Researcher: The target is a DUF7344 domain-containing protein from Halobacteria, possibly just one domain of it: MKTKPDDSSSGTSTGDLNPTTIFDLLAHDHRRYTLHYLSQKVGAVSLGDLAEQIAIWEADPTYDYYERVLTGLHHTHLPKLAGAGVVCYDVERETVEALDAVDCLTPHLTLTAAADLQ

The starting design is a 93-residue minibinder: MSRAERKLKREARFGLRMFERLQDDLGGLLEIDDDDYDRYREAYERIVDSGDYAEAKKDIEEVVASMKRNGDEDNKFTSIIIKMMKPIVEDLQ

Folding the sequences together gives this model.
Amino acid sequence: MKTKPDDSSSGTSTGDLNPTTIFDLLAHDHRRYTLHYLSQKVGAVSLGDLAEQIAIWEADPTYDYYERVLTGLHHTHLPKLAGAGVVCYDVERETVEALDAVDCLTPHLTLTAAADLQ
Amino acid sequence: MSRAERKLKREARFGLRMFERLQDDLGGLLEIDDDDYDRYREAYERIVDSGDYAEAKKDIEEVVASMKRNGDEDNKFTSIIIKMMKPIVEDLQ
């Protein structure tokens, strides 16, 4: 009798994230804003440009808020996204770039875009 | 230079980037008057180069007043730029 295959090839592709991880990554608005911004860009983007855009999207375009956004991106959000393999965060260049695994998140980002981006 | 002066210079530079980003990103569809942008840029230069804070404050206050008078019908980007300038004016006391 043939063995029951677990199709492990589908489970080993890059970009396969379990739903608990997906929802954890998307549970903070600055992480969703990061992913929205990266979806609009090609290649690596600067943290400064990203934080500026987040401040604009949140209608709080002050230097103090920009600095808080930048700090949270550097210490919390980009390390978390990078640890999950969805972005590449280059600390020395201060850049972030989407990786292929981000495609697992795209359907969920599409659902939140109207509320996040207006 | 004091901590307050360093912060003021960073705030002013951030404001200049906001003007340029909103003006450039919308391809000239912003209703930001070139005179308002030029006046802000000159105020920024007074802050970072000469330390002429009293004149810089007057210039930025005039930019805010000009943008309110010329009214972009509650344009989101007009209100964003006005919000950005408020703490800079407060720090220029």

Where do they meet?

Modeller: The target's site includes helical residues D49, E52, Q53 and I56, a loop from A59 to T62, and then Y63, D64 and Y66. It offers acidic groups beside nonpolar surface, and the binder meets it with helices 1 and 4. All the structures and binding effects we discuss are computed, not measured.

Researcher: Should I prioritize R21Y with K83R when choosing which binders to make?

Modeller: No, predicted binding falls sharply. In the starting design, R21 on helix 1 forms salt bridges with target D49 and E52 and a hydrogen bond to Q53, while K83 on helix 4 bonds to the target's A59 backbone. The variant has no reliable placement. Losing the positive charge at 21 is a plausible cause, but the replacements aren't separated.

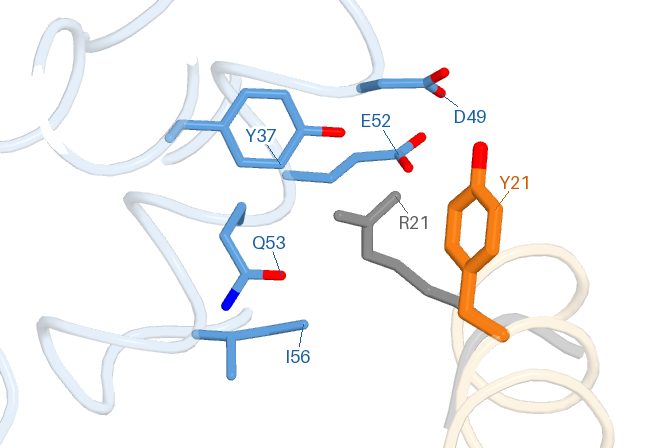
R21Y overlaid on the earlier pose, with the old side chain gray, the new one orange, and target residues including D49, E52 and Q53 blue. Each close-up shows one of several predicted models, with close polar atoms joined by dashes; only those that persist from model to model count as bonds in the text.

Researcher: Up, down, or flat: how does K83M with M84Y affect predicted binding?

Modeller: Far down. Both original residues rest against target P61, and methionine cannot supply the lysine's hydrogen bond. Tyrosine may also fit poorly against that loop, though the new pose is too uncertain to tell.

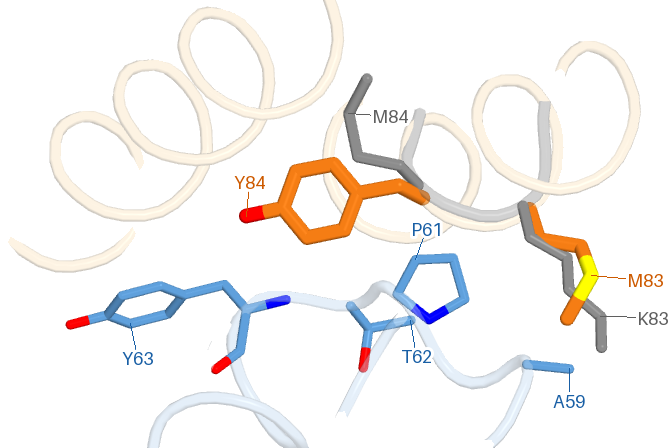
K83M and M84Y overlaid on the earlier pose, near target A59, P61 and T62.

Researcher: Should I expect R10K, L22N and K83F to boost binding?

Modeller: No, expect a decline. On helix 1, K10 keeps the arginine's contact with target Y63, but N22 loses the leucine's contact with target I56. F83 lets go of target A59 and P61. Either loss could matter, even though binder F14 gains contact with target E52.

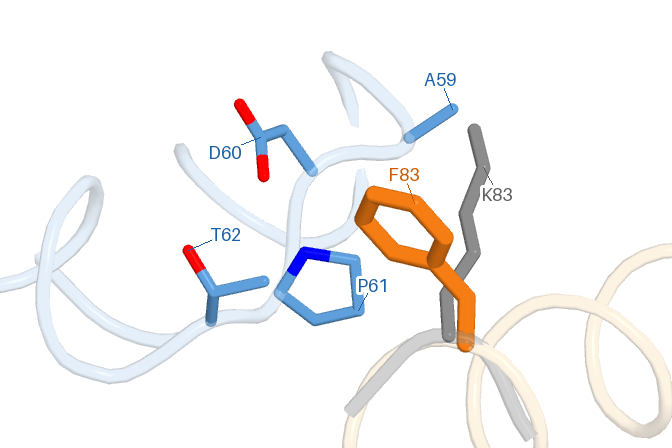
K83F beside the target loop from A59 to T62.

Researcher: Does E11V with R17Y strengthen or weaken the modelled complex?

Modeller: It weakens it greatly, leaving no dependable predicted pose. On helix 1, E11 touches target Y63 and sits near the like-charged D64, while R17 pairs with target D49 and E52. I suspect that losing those salt bridges outweighs any relief from repulsion.

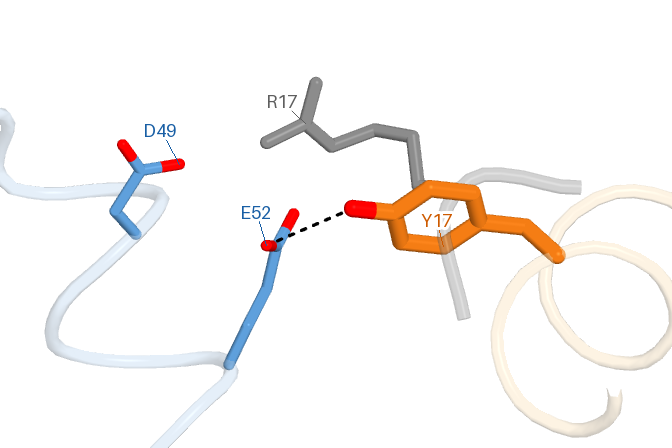
R17Y with target D49 and E52.

Researcher: Is a design with K7Y and E11Q worth prioritizing?

Modeller: No, predicted binding falls. Position 7 on helix 1 trades a salt bridge with target D64 for packing against Y63. Q11 still touches target Y63 and removes the charge conflict. Elsewhere, binder R21 gains hydrogen bonds and K83 slips off target P61, so the contacts give no clear explanation.

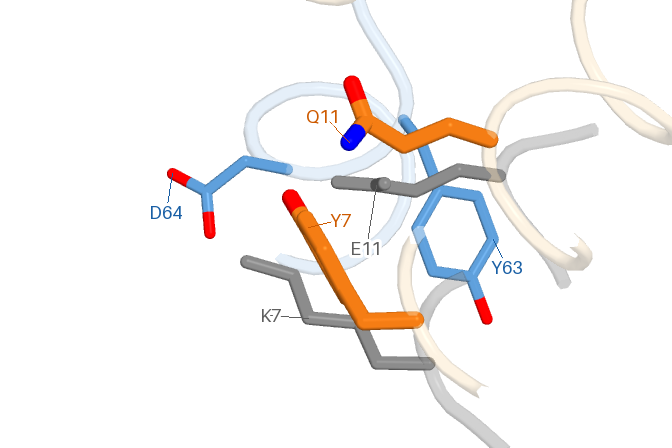
K7Y and E11Q beside target Y63 and D64.

Researcher: Up, down, or flat for K7F with R17E?

Modeller: Steeply down in predicted binding, with no trustworthy pose. Both replacements remove positive charges that pair with target acids. E17 would also face target D49 and E52 with a negative charge, making repulsion a likely contributor.

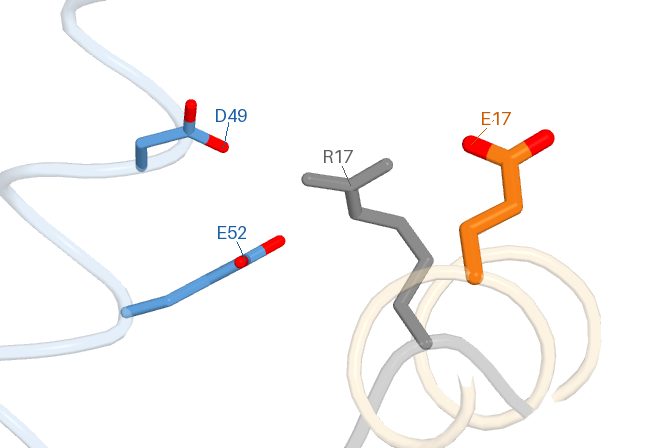
R17E superimposed on the earlier pose, with target D49 and E52.

Researcher: Should I expect a boost from M1P with I80A?

Modeller: Yes, a boost is predicted, and this design becomes the current lead. Position 1, in a loop, has no stable target contact either way. On helix 4, I80 touches target P61, whereas A80 touches both A59 and P61. Binder M18 now reaches target P61, and R21 adds contacts with target I56 and the D49 backbone, although binder K83 and P87 lose loop contacts. A smaller side chain may let the helices settle differently, but M1P could contribute too.

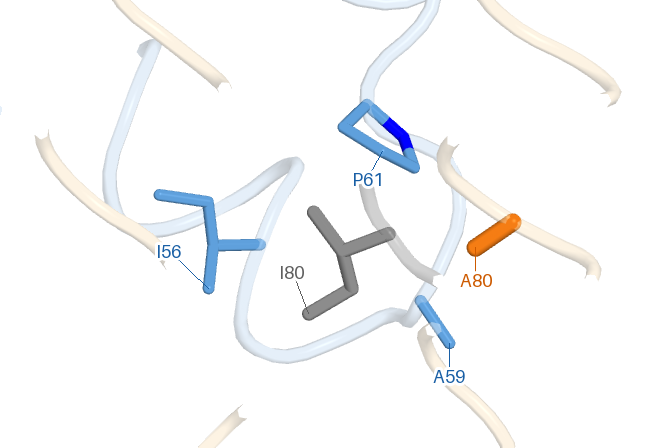
I80A with target I56, A59 and P61.

Researcher: Does adding R10S, F14R and L22Q strengthen or weaken that complex?

Modeller: It is predicted to weaken it greatly. In the current lead, R10 packs against and hydrogen-bonds to target Y63, and L22 grazes target I56. Between them on helix 1, F14 lies against target P61, T62, Y63 and Y66. The variant can't be placed with confidence, perhaps because a charged side chain poorly replaces that ring.

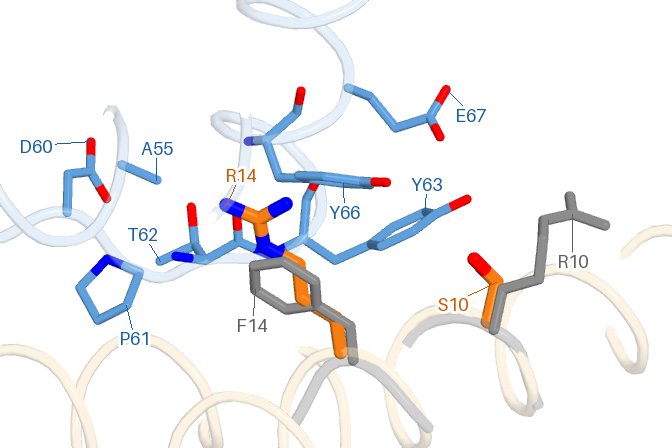
F14R and R10S overlaid on the earlier pose, near target P61, T62, Y63 and Y66.

Researcher: Should I prioritize F14E with L22R?

Modeller: No, computed binding drops a long way, and no convincing pose emerges. Both replacements put charges where the current lead meets largely nonpolar surface, around the target's tyrosines and I56. Stripping water from those charges is probably costly, though I can't divide the blame.

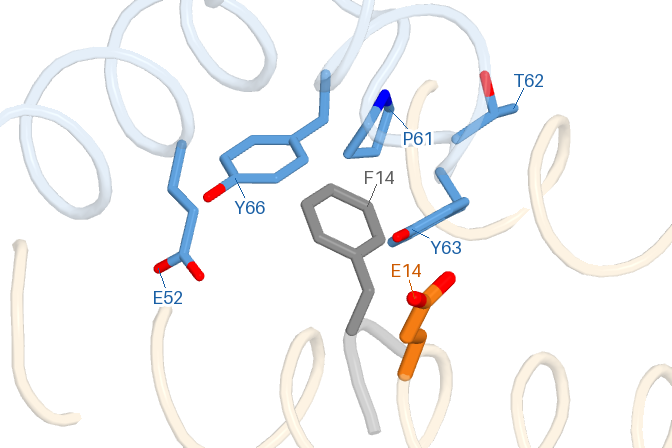
F14E among target E52, P61, T62, Y63 and Y66.

Researcher: Does L22I with F77Y send binding up, down, or leave it flat?

Modeller: Up in the prediction, so both join the current lead. Where L22 only brushes target I56, I22 packs against it, suggesting that its branching fits better. On helix 4, Y77 keeps the phenylalanine's contact with target I56 but loses A59, and neighbouring K76 gains a hydrogen bond to the target's W57 backbone. Either replacement could supply the gain.

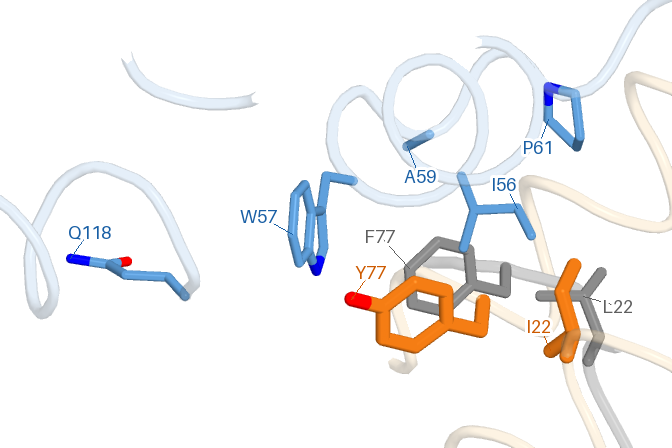
F77Y and L22I near target I56, W57, A59 and P61.

Researcher: Would you expect E11D, F19I and A80L to boost binding?

Modeller: No, I expect a decline. The shorter D11 loses target Y63 yet stays near the negative D64. Position 19 on helix 1 makes no lasting target contact before or after. L80 adds contact with target I56, but binder K76 loses its hydrogen bond and K7 its salt bridge. Extra bulk at 80 may shift the fit, although it isn't isolated here.

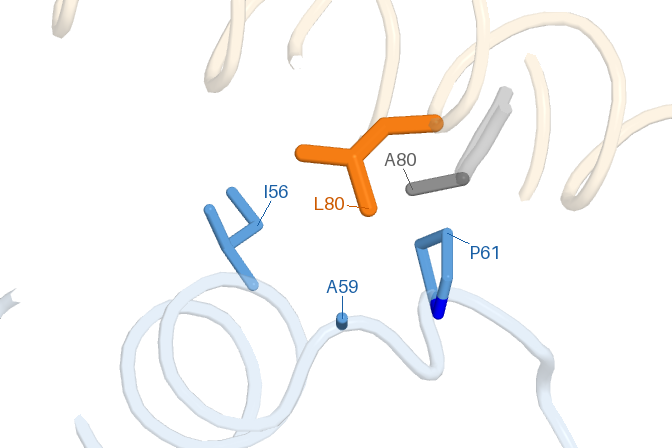
A80L beside target I56, A59 and P61.

Researcher: Does K7A with D25E strengthen or weaken the complex?

Modeller: Neither; predicted binding is about the same, and the current lead stays. A7 gives up the salt bridge to target D64. On helix 1, D25 skims target Q53 and I56, while E25 skims only Q53. That salt bridge seems dispensable, unless the replacements offset each other.

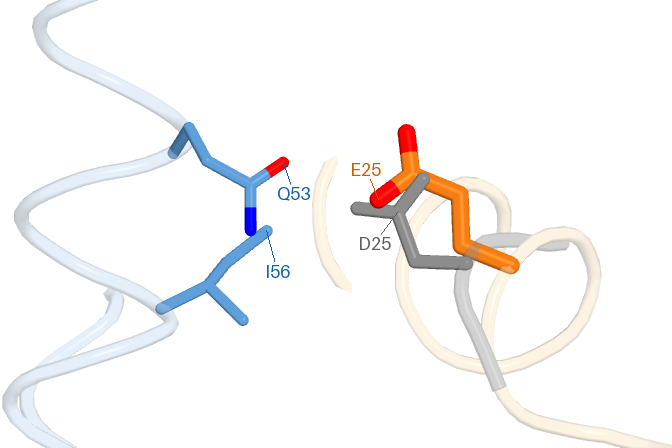
D25E with target Q53 and I56.

Researcher: Should D25Q, L26F and L29E get priority?

Modeller: Yes, predicted binding rises, and all three enter the current lead. Along helix 1, Q25 turns a glancing contact into a hydrogen bond with target Q53. F26 lightly touches target I56, where leucine has no steady contact, and position 29 stays off the interface. Binder I22 also reaches target P61, while K7 loses its salt bridge. A neutral amide may suit this acidic site better than aspartate, but the gain belongs to the set.

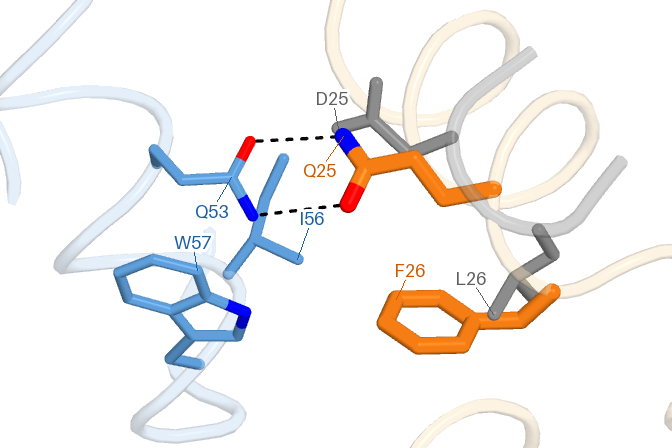
D25Q and L26F near target Q53, I56 and W57.

Researcher: Up, down, or flat with F14Q, R21Y and F26D?

Modeller: Far down, by prediction, with no reliable pose to inspect. The design removes the F14 ring from the target's tyrosines and the R21 group that bonds to target D49, E52 and Q53. It would also put an acid near target I56. Any of these could hurt.

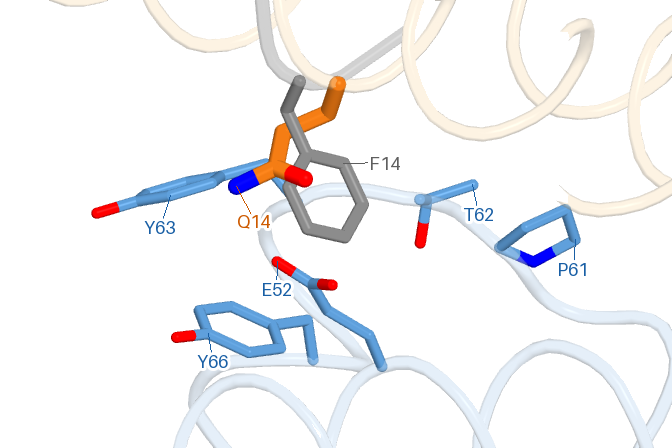
F14Q superimposed on the earlier pose, with target E52, T62, Y63 and Y66.

Researcher: Is I22K with F26Y likely to boost binding?

Modeller: No, expect a large decline. K22 loses the isoleucine's packing against target I56 and P61, and the side chains of binder R21 and Q25 lose their hydrogen bonds to target Q53. Y26 makes fuller contact with target I56, so I suspect the charge at 22 more.

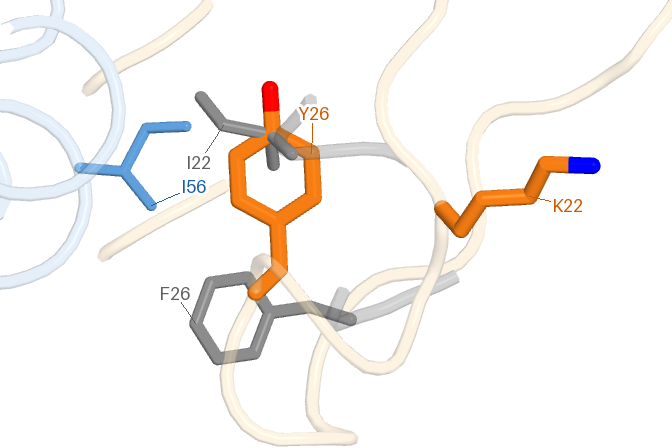
I22K and F26Y beside target I56, with the old binder laid onto the new pose.

Researcher: Does R17K with A80M make the complex stronger or weaker?

Modeller: Weaker, as modelled. K17 keeps the salt bridges to target D49 and E52, and M80 still touches target A59 and P61. However, binder K76 loses its hold on target W57 and A59. Its hydrogen bond also disappears in the A80L design, which suggests crowding at 80 without ruling out a cost from K17.

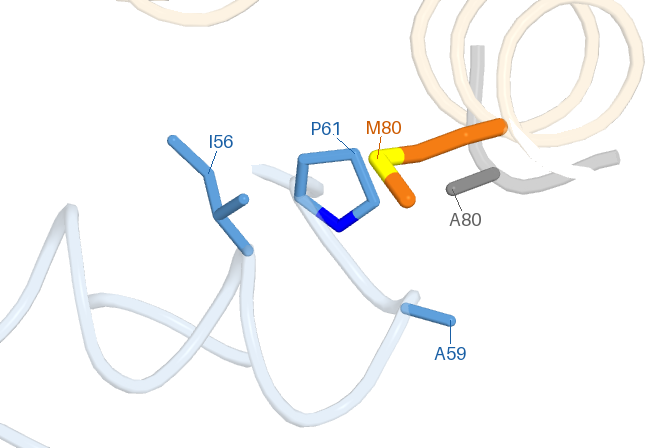
A80M with target I56, A59 and P61.

Researcher: Should I prioritize R10L, R17V and M18R?

Modeller: No, predicted binding falls sharply, and the binder adopts a different pose. L10 touches target E52 and Y66 as well as Y63. Position 17 leaves the target's acids for I56 and P61. M18 packs against target E52, I56 and P61, whereas R18 merely grazes the loop. Rearranging the charged and nonpolar side chains probably spoils their match to the site.

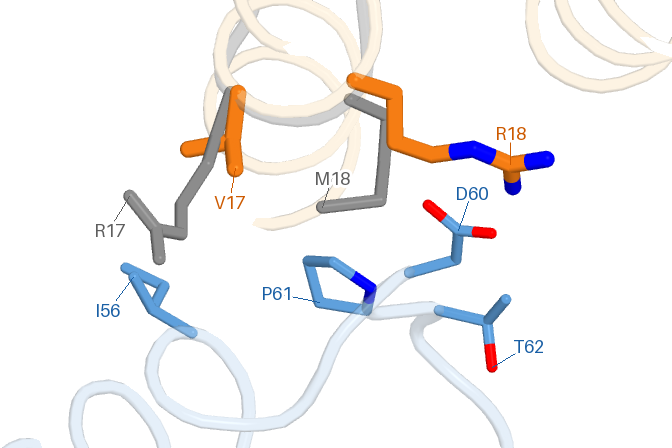
M18R and R17V near target I56, D60, P61 and T62, with the old binder laid onto the new pose.

Researcher: Which design is best overall?

Modeller: The one carrying M1P, L22I, D25Q, L26F, L29E, F77Y and I80A. It is predicted to bind far better than the start, with a confidently modelled interface. Its sequence is: PSRAERKLKREARFGLRMFERIQDQFGGELEIDDDDYDRYREAYERIVDSGDYAEAKKDIEEVVASMKRNGDEDNKYTSAIIKMMKPIVEDLQ

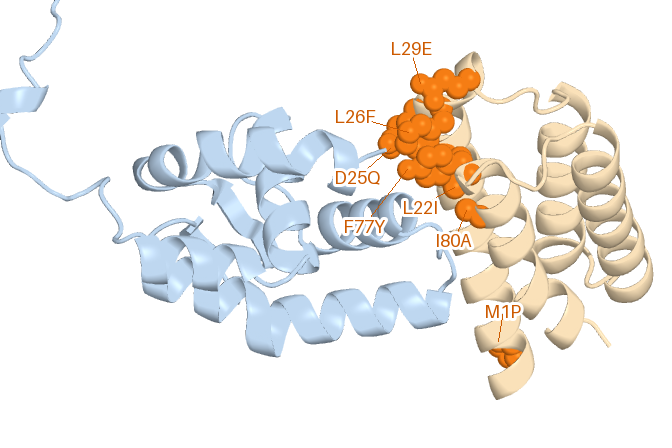
The whole final complex, with the target pale blue, the binder pale orange, and side chains that differ from the start as orange spheres.

Researcher: What does this target want from a binder?

Modeller: The predictions favor a nonpolar centre: aromatic F14 against target Y63 and Y66, with M18 and I22 over target I56 and P61. Beside it, they favor arginines at binder 17 and 21 facing target D49 and E52, and a neutral hydrogen-bonding side chain at 25 for target Q53. On helix 4, they favor a small residue at 80 against the target loop. Around it, binder Y77 covers target I56, M84 meets target P61, K76 bonds to the target's W57 backbone, and K83 pairs with target D60.

They disfavor designs with polar or charged residues at binder 14 or 22, a charge at 18, no positive charge at 17 or 21, or bulk at 80. Because the replacements come in groups, each of these preferences remains an inference.